# Mutating an antibody Fv against a Bacillus LuxR-type protein

The target is an HTH luxR-type domain-containing protein from Bacillus.

Target sequence: MKRMLTERELEVAIYVAKGLTDAEISRKIYVSPRRISTIINHIKEKWHIHSRVELGILVYHYGFIDAPLFSNKESHLFEKVAQ

Starting Fv, numbered sequentially along each chain: VH: QVQLVQSGAEVKKPGSSVKVSCKASGYTFTRYFISWVRQAPGQGLEYLGIIWPKLDVTNYNEKFKGRVTITADKSTSTAYMELSSLRSEDTAVYYCARTEIDLEEPEDYRPVWGQGTMVTVSS VL: DVVMTQSPLSLPVTLGQPASISCRSSQSLDSYPIPSYLYWFQQRPGQSPRRLIYETSNRDSGVPDRFSGSGSGTDFTLKISRVEAEDVGVYYCMQGNYLTATFGQGTKLEIK

Every structure and change in binding described here comes from computational prediction, not from measurement.

## Mutant 1

VH phenylalanine 33 goes to tyrosine, VH leucine 103 to isoleucine, VL asparagine 97 to proline and VL tyrosine 98 to tryptophan. In the starting Fv, our first reference, the first three touch target Leu10 and Phe64, Lys2, and Tyr62, respectively. VL Tyr98 sits among target Met4, Leu5, Trp47, Tyr62 and Phe64.

The predicted effect is neutral, and the reference stays. VH Ile103 meets target Thr6 and Glu7, but VH Tyr33 only grazes its partners and both VL positions disengage. The contacts do not explain why this costs so little.

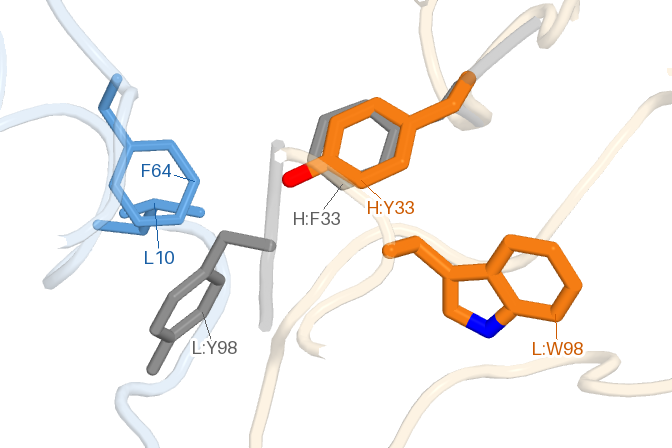
VL tyrosine 98 to tryptophan and VH phenylalanine 33 to tyrosine (old side chains gray, new orange), with target Leu10 and Phe64 (blue). The close-ups each come from a single predicted structure, whose polar contacts are dashed; the text follows the consensus of the predictions, so the two can differ.

## Mutant 2

VH leucine 103, whose backbone hydrogen-bonds to target Lys2, changes to aspartate, and VL aspartate 30, which has no stable contact, to lysine.

The predicted effect is strongly negative, and the Fv cannot be placed reliably. A charge at VH 103 may suit the neighborhood of target Met4 poorly, though the VL charge reversal could also be responsible.

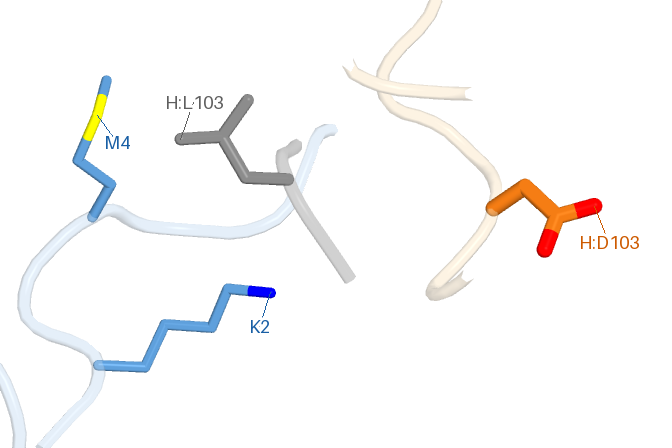
VH leucine 103 to aspartate, with target Lys2 and Met4.

## Mutant 3

The mutations are VH lysine 54 to tyrosine and VL isoleucine 34 to threonine. The lysine forms salt bridges with target Glu7 and Glu11; the isoleucine lies against target Leu58, His61 and Tyr62.

Together they have a large negative predicted effect. No dependable binding mode remains, plausibly because tyrosine cannot balance the glutamates and threonine offers less nonpolar surface.

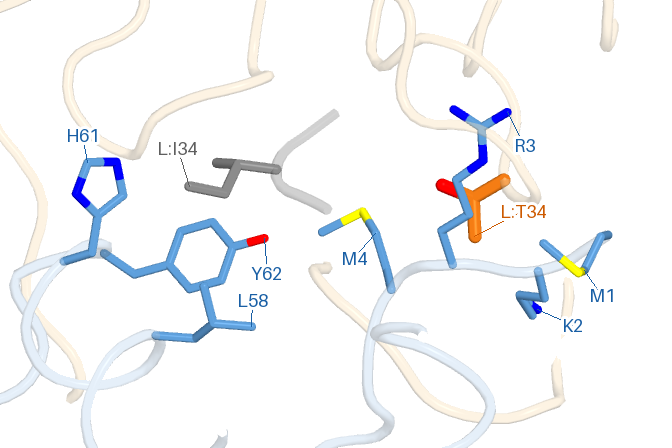
VL isoleucine 34 to threonine, with target Leu58, His61 and Tyr62.

## Mutant 4

VH arginine 31 goes to methionine, VH valine 57 to alanine, VH tyrosine 109 to phenylalanine and VL isoleucine 34 to leucine. The arginine and tyrosine graze target Glu7 and Lys2, respectively; the valine covers target Phe64, and the isoleucine the patch around target Tyr62.

The prediction is sharply negative. Without a reliable complex, disturbed packing around target Tyr62 and Phe64 is only a guess.

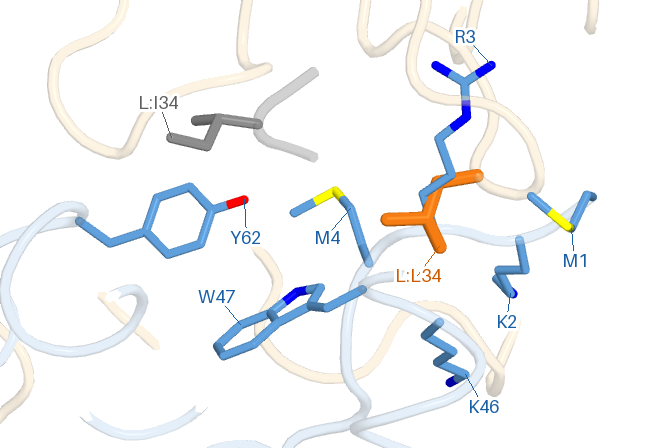
VL isoleucine 34 to leucine, with target Arg3, Trp47 and Tyr62.

## Mutant 5

VH lysine 54, between target Glu7 and Glu11, changes to arginine, and the noncontacting VH arginine 110 to serine.

The predicted effect is negative. VH Arg54 keeps only the bridge to target Glu11, suggesting that geometry matters as well as charge, although the serine may contribute.

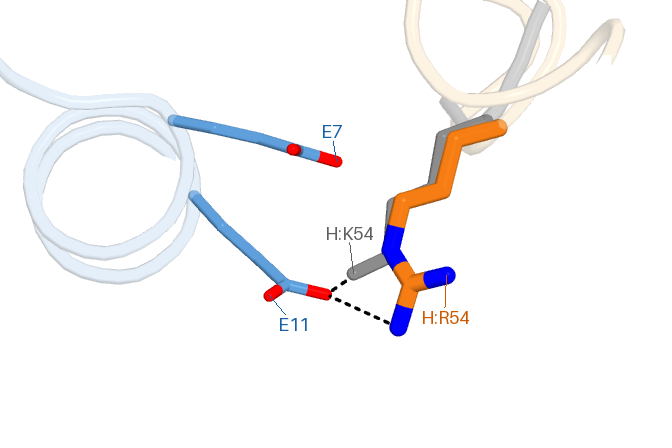
VH lysine 54 to arginine, with target Glu7 and Glu11.

## Mutant 6

This mutant takes VH proline 111 to aspartate, VL threonine 56 to isoleucine and VL asparagine 97 to leucine. Only the asparagine has a steady partner, target Tyr62.

The predicted effect is positive, and this becomes the reference. VL Leu97 still rests on target Tyr62, whose ring may prefer a nonpolar neighbor. VH Asn59 gains a hydrogen bond to the target Gly63 backbone and VH Leu103 reaches target Met4, while VL Tyr98 loses its hydrogen bond to target Trp47. No one mutation can take the credit.

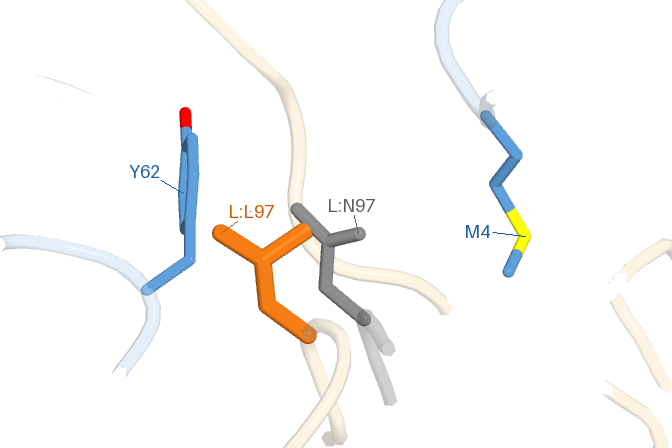
VL asparagine 97 to leucine, with target Met4 and Tyr62.

## Mutant 7

VH tryptophan 52 goes to arginine and VH lysine 54 to serine. The tryptophan spans target Glu7, Leu10, Glu11 and Ile14, one face of a helix, beside the lysine's salt bridges.

A strongly negative predicted effect follows, with no credible docking. Arginine brings a charge near the glutamates but probably replaces neither the broad indole nor the lysine.

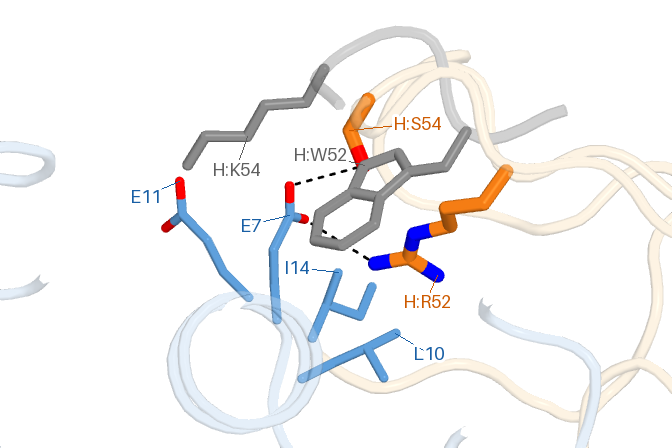
VH tryptophan 52 to arginine and lysine 54 to serine, with target Glu7, Leu10, Glu11 and Ile14.

## Mutant 8

In VH, threonine 30 changes to histidine, lysine 54 to arginine and leucine 55 to asparagine. The threonine brushes target Glu7, the lysine pairs with target Glu7 and Glu11, and the leucine leans on target Glu11 and Ile14.

The prediction is heavily negative, and the Fv's placement becomes uncertain. A polar asparagine facing target Ile14 may compound the arginine's suspected misfit.

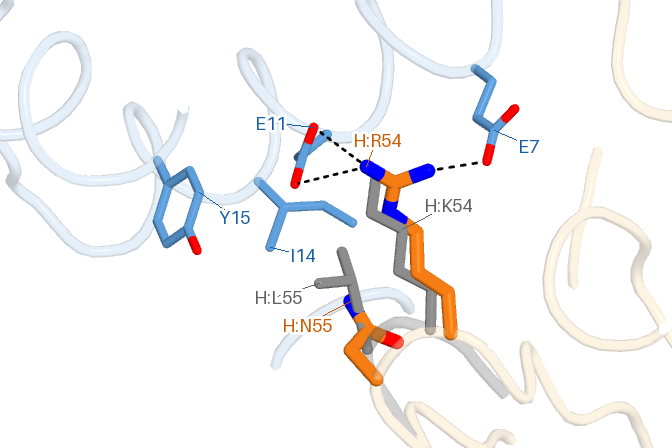
VH lysine 54 to arginine and leucine 55 to asparagine, with target Glu7, Glu11 and Ile14.

## Mutant 9

VL tyrosine 32, hydrogen-bonded to the target His48 backbone, goes to phenylalanine, and VL tyrosine 37, against target Met4, to glycine.

Predicted binding is essentially unchanged, so neither is kept. VL Phe32 lacks the bonding hydroxyl but touches target Arg3 and His48, while VL Gly37 loses contact. New packing elsewhere, including VL Pro35 on target Met4, may compensate.

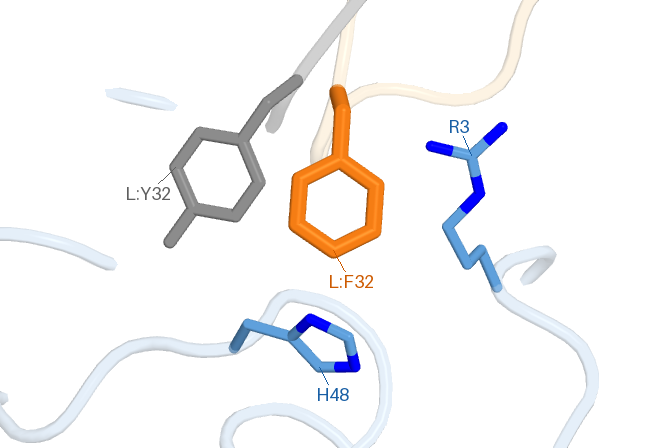
VL tyrosine 32 to phenylalanine, with target Arg3 and His48.

## Mutant 10

VH isoleucine 101, on target Glu7, changes to lysine, and VH glutamate 104, paired with target Lys2, to tryptophan. VL tyrosine 98, among the target's aromatic rings, goes to alanine, and VL leucine 99, on target Gly63 and Phe64, to tryptophan.

The predicted effect is negative, and the Fv shifts. Both tryptophans find contacts, but VH Lys101 merely skims target Met4 and VL Ala98 disengages. The lost packing and salt bridge probably outweigh the gains.

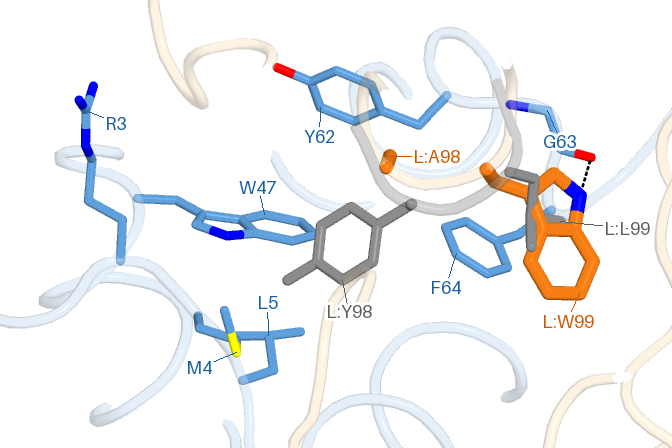
VL tyrosine 98 to alanine and leucine 99 to tryptophan, with target Trp47, Tyr62, Gly63 and Phe64.

## Mutant 11

Two VH side chains shorten: isoleucine 101, against target Glu7, to valine, and glutamate 104, bridging to target Lys2, to aspartate.

The prediction hardly moves, and the reference stands. Both interactions survive, so these positions apparently tolerate one carbon fewer.

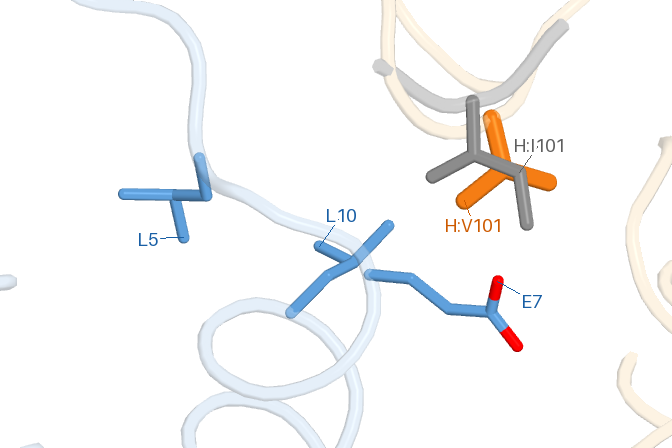
VH isoleucine 101 to valine, with target Leu5, Glu7 and Leu10.

## Mutant 12

In VH, lysine 54 goes to serine, asparagine 59 to glutamine and glutamate 104 to tryptophan. Their respective target partners are Glu7 and Glu11, the Gly63 backbone, and Lys2.

The predicted effect is very negative, leaving no trustworthy complex. Removing salt bridges at two separate sites is a likely cause.

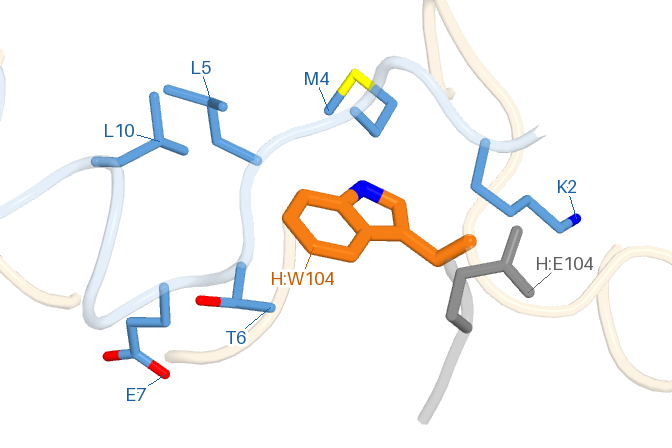
VH glutamate 104 to tryptophan, with target Lys2, Met4 and Glu7.

## Mutant 13

VH tyrosine 32, without a stable contact, changes to phenylalanine, and VH leucine 103, on target Met4, to isoleucine.

A positive predicted effect makes this the reference. VH Ile103 stays on target Met4, VH Glu104 gains hydrogen bonds to the backbone of target Arg3 and Met4, and VH Asp102 reaches target Leu5. Either mutation might help seat CDR-H3 along the target's N-terminal loop.

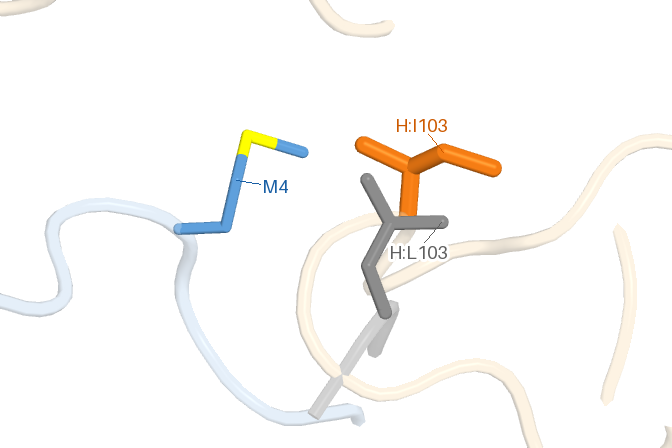
VH leucine 103 to isoleucine, with target Met4.

## Mutant 14

VH valine 57 goes to leucine, VH isoleucine 103 to serine and VL leucine 97 to histidine. The old residues contact target Phe64, Met4 and Tyr62, respectively.

Here the predicted effect is negative. VH Leu57 and VL His97 keep their partners, but VH Ser103 leaves target Met4, and VH Asn59 loses its hydrogen bond. Serine may be too small and polar to cover the methionine.

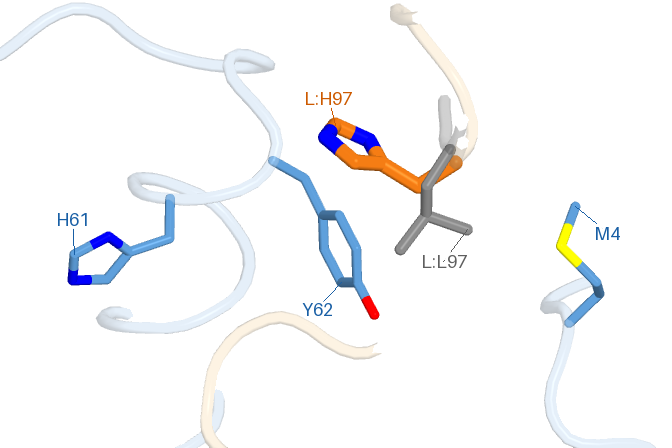
VL leucine 97 to histidine, with target Met4, His61 and Tyr62.

## Mutant 15

VL isoleucine 34, now against target Trp47 and Tyr62, changes to alanine, and VL leucine 99, on target Phe64, to glycine.

The prediction comes out negative. VL Ala34 touches target His61 instead, VL Gly99 has no lasting contact, and VH Glu104 loses its bonds to the target backbone. The aromatic patch seems to need more bulk than these residues supply.

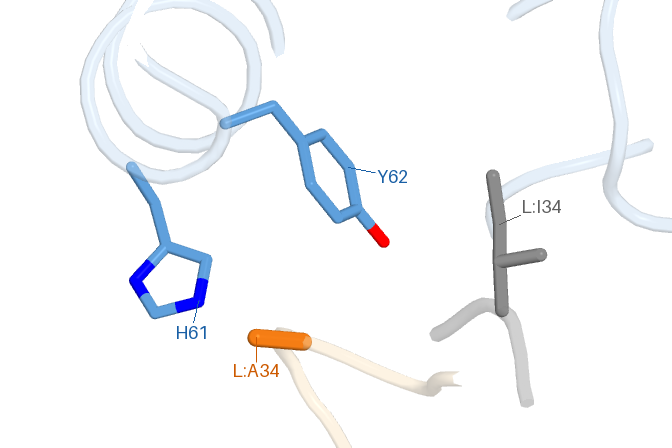
VL isoleucine 34 to alanine, with target His61 and Tyr62.

## Mutant 16

VH isoleucine 103, on target Met4, returns to leucine, and VH glutamate 104, bonded to the backbone of target Arg3 and Met4, goes to aspartate. VL tyrosine 32, on target His48, changes to glutamine, and the noncontacting VL glycine 96 to serine.

The predicted effect is positive, and all four carry forward. Both VH positions keep their interactions, VL Gln32 leaves target His48, VL Ile34 adds target Arg3, and VL Leu99 regains target Gly63. VH Asp102, however, loses a salt bridge to target Lys2, and the contacts offer no clear reason for the gain.

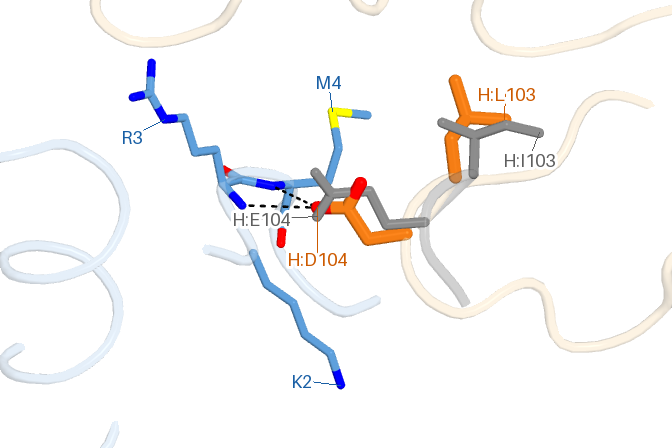
VH glutamate 104 to aspartate and isoleucine 103 to leucine, with target Lys2, Arg3 and Met4.

## Mutant 17

VH leucine 55, on target Glu11 and Ile14, goes to arginine, and VL tyrosine 98 to glutamine. The tyrosine contacts target Met4, Trp47, Tyr62 and Phe64 and hydrogen-bonds to the target Leu5 backbone.

This pair has a large negative predicted effect, with no well-defined complex. Both replacements are polar and probably match these largely nonpolar surfaces poorly.

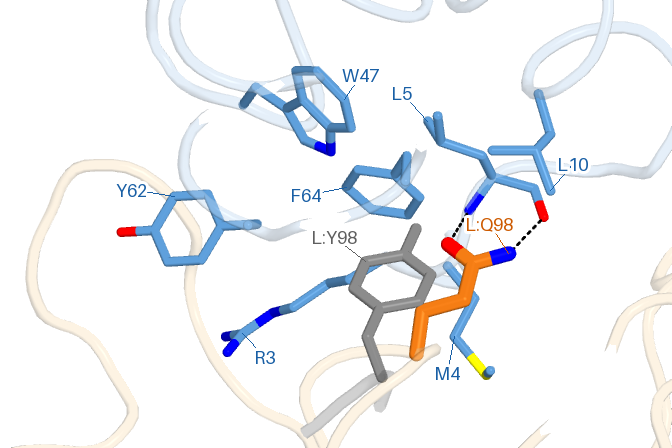
VL tyrosine 98 to glutamine, with target Met4, Leu5, Trp47, Tyr62 and Phe64.

## Mutant 18

VH phenylalanine 33, against target Leu10, changes to threonine, and VH leucine 55, against target Glu11 and Ile14, to tyrosine.

The predicted effect is strongly negative, and no reliable arrangement emerges. Threonine may leave a gap while tyrosine crowds the helix, but the two cannot be separated.

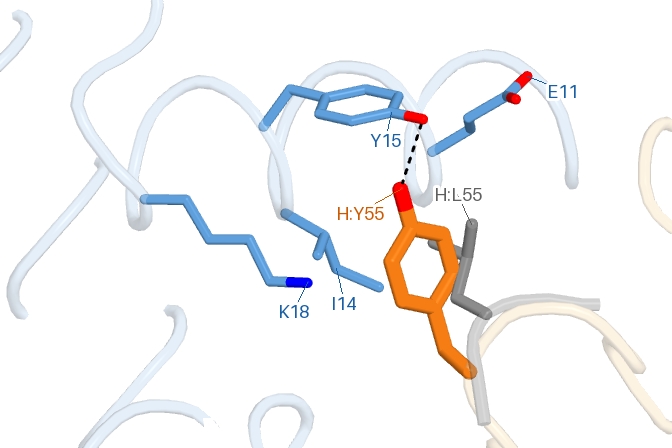
VH leucine 55 to tyrosine, with target Glu11, Ile14, Tyr15 and Lys18.

## What this target wants from a binder

Mutant 16 is the best design, with predicted binding far better than the start. It carries Phe32, Asp104 and Asp111 in VH, and Gln32, Ile56, Ser96 and Leu97 in VL.

Final Fv: VH: QVQLVQSGAEVKKPGSSVKVSCKASGYTFTRFFISWVRQAPGQGLEYLGIIWPKLDVTNYNEKFKGRVTITADKSTSTAYMELSSLRSEDTAVYYCARTEIDLDEPEDYRDVWGQGTMVTVSS VL: DVVMTQSPLSLPVTLGQPASISCRSSQSLDSQPIPSYLYWFQQRPGQSPRRLIYEISNRDSGVPDRFSGSGSGTDFTLKISRVEAEDVGVYYCMQSLYLTATFGQGTKLEIK

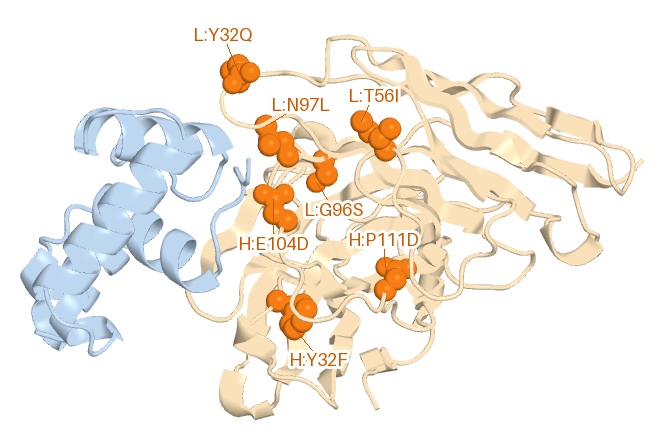
The final complex, target pale blue and Fv pale orange, with side chains that differ from the start as orange spheres.

Along the target helix from Glu7 to Ile14, the predictions favor aromatic residues at VH 33 and 52, leucine at VH 55, and lysine at VH 54 to reach both glutamates. At the target's N-terminus, they favor leucine or isoleucine at VH 103 against target Met4, and either acidic residue at VH 104 to bond to the backbone. The target's Trp47, Tyr62 and Phe64 patch is best served by aliphatic side chains at VH 57 and VL 34, 97 and 99 around VL Tyr98, with VH Asn59 bonding to the target Gly63 backbone.

The predictions disfavor replacing VH Lys54 or putting small or polar residues at these packing positions, although one mutant tolerates proline at VL 97 with tryptophan at VL 98. Because every mutant combines mutations, each single-position preference remains an inference.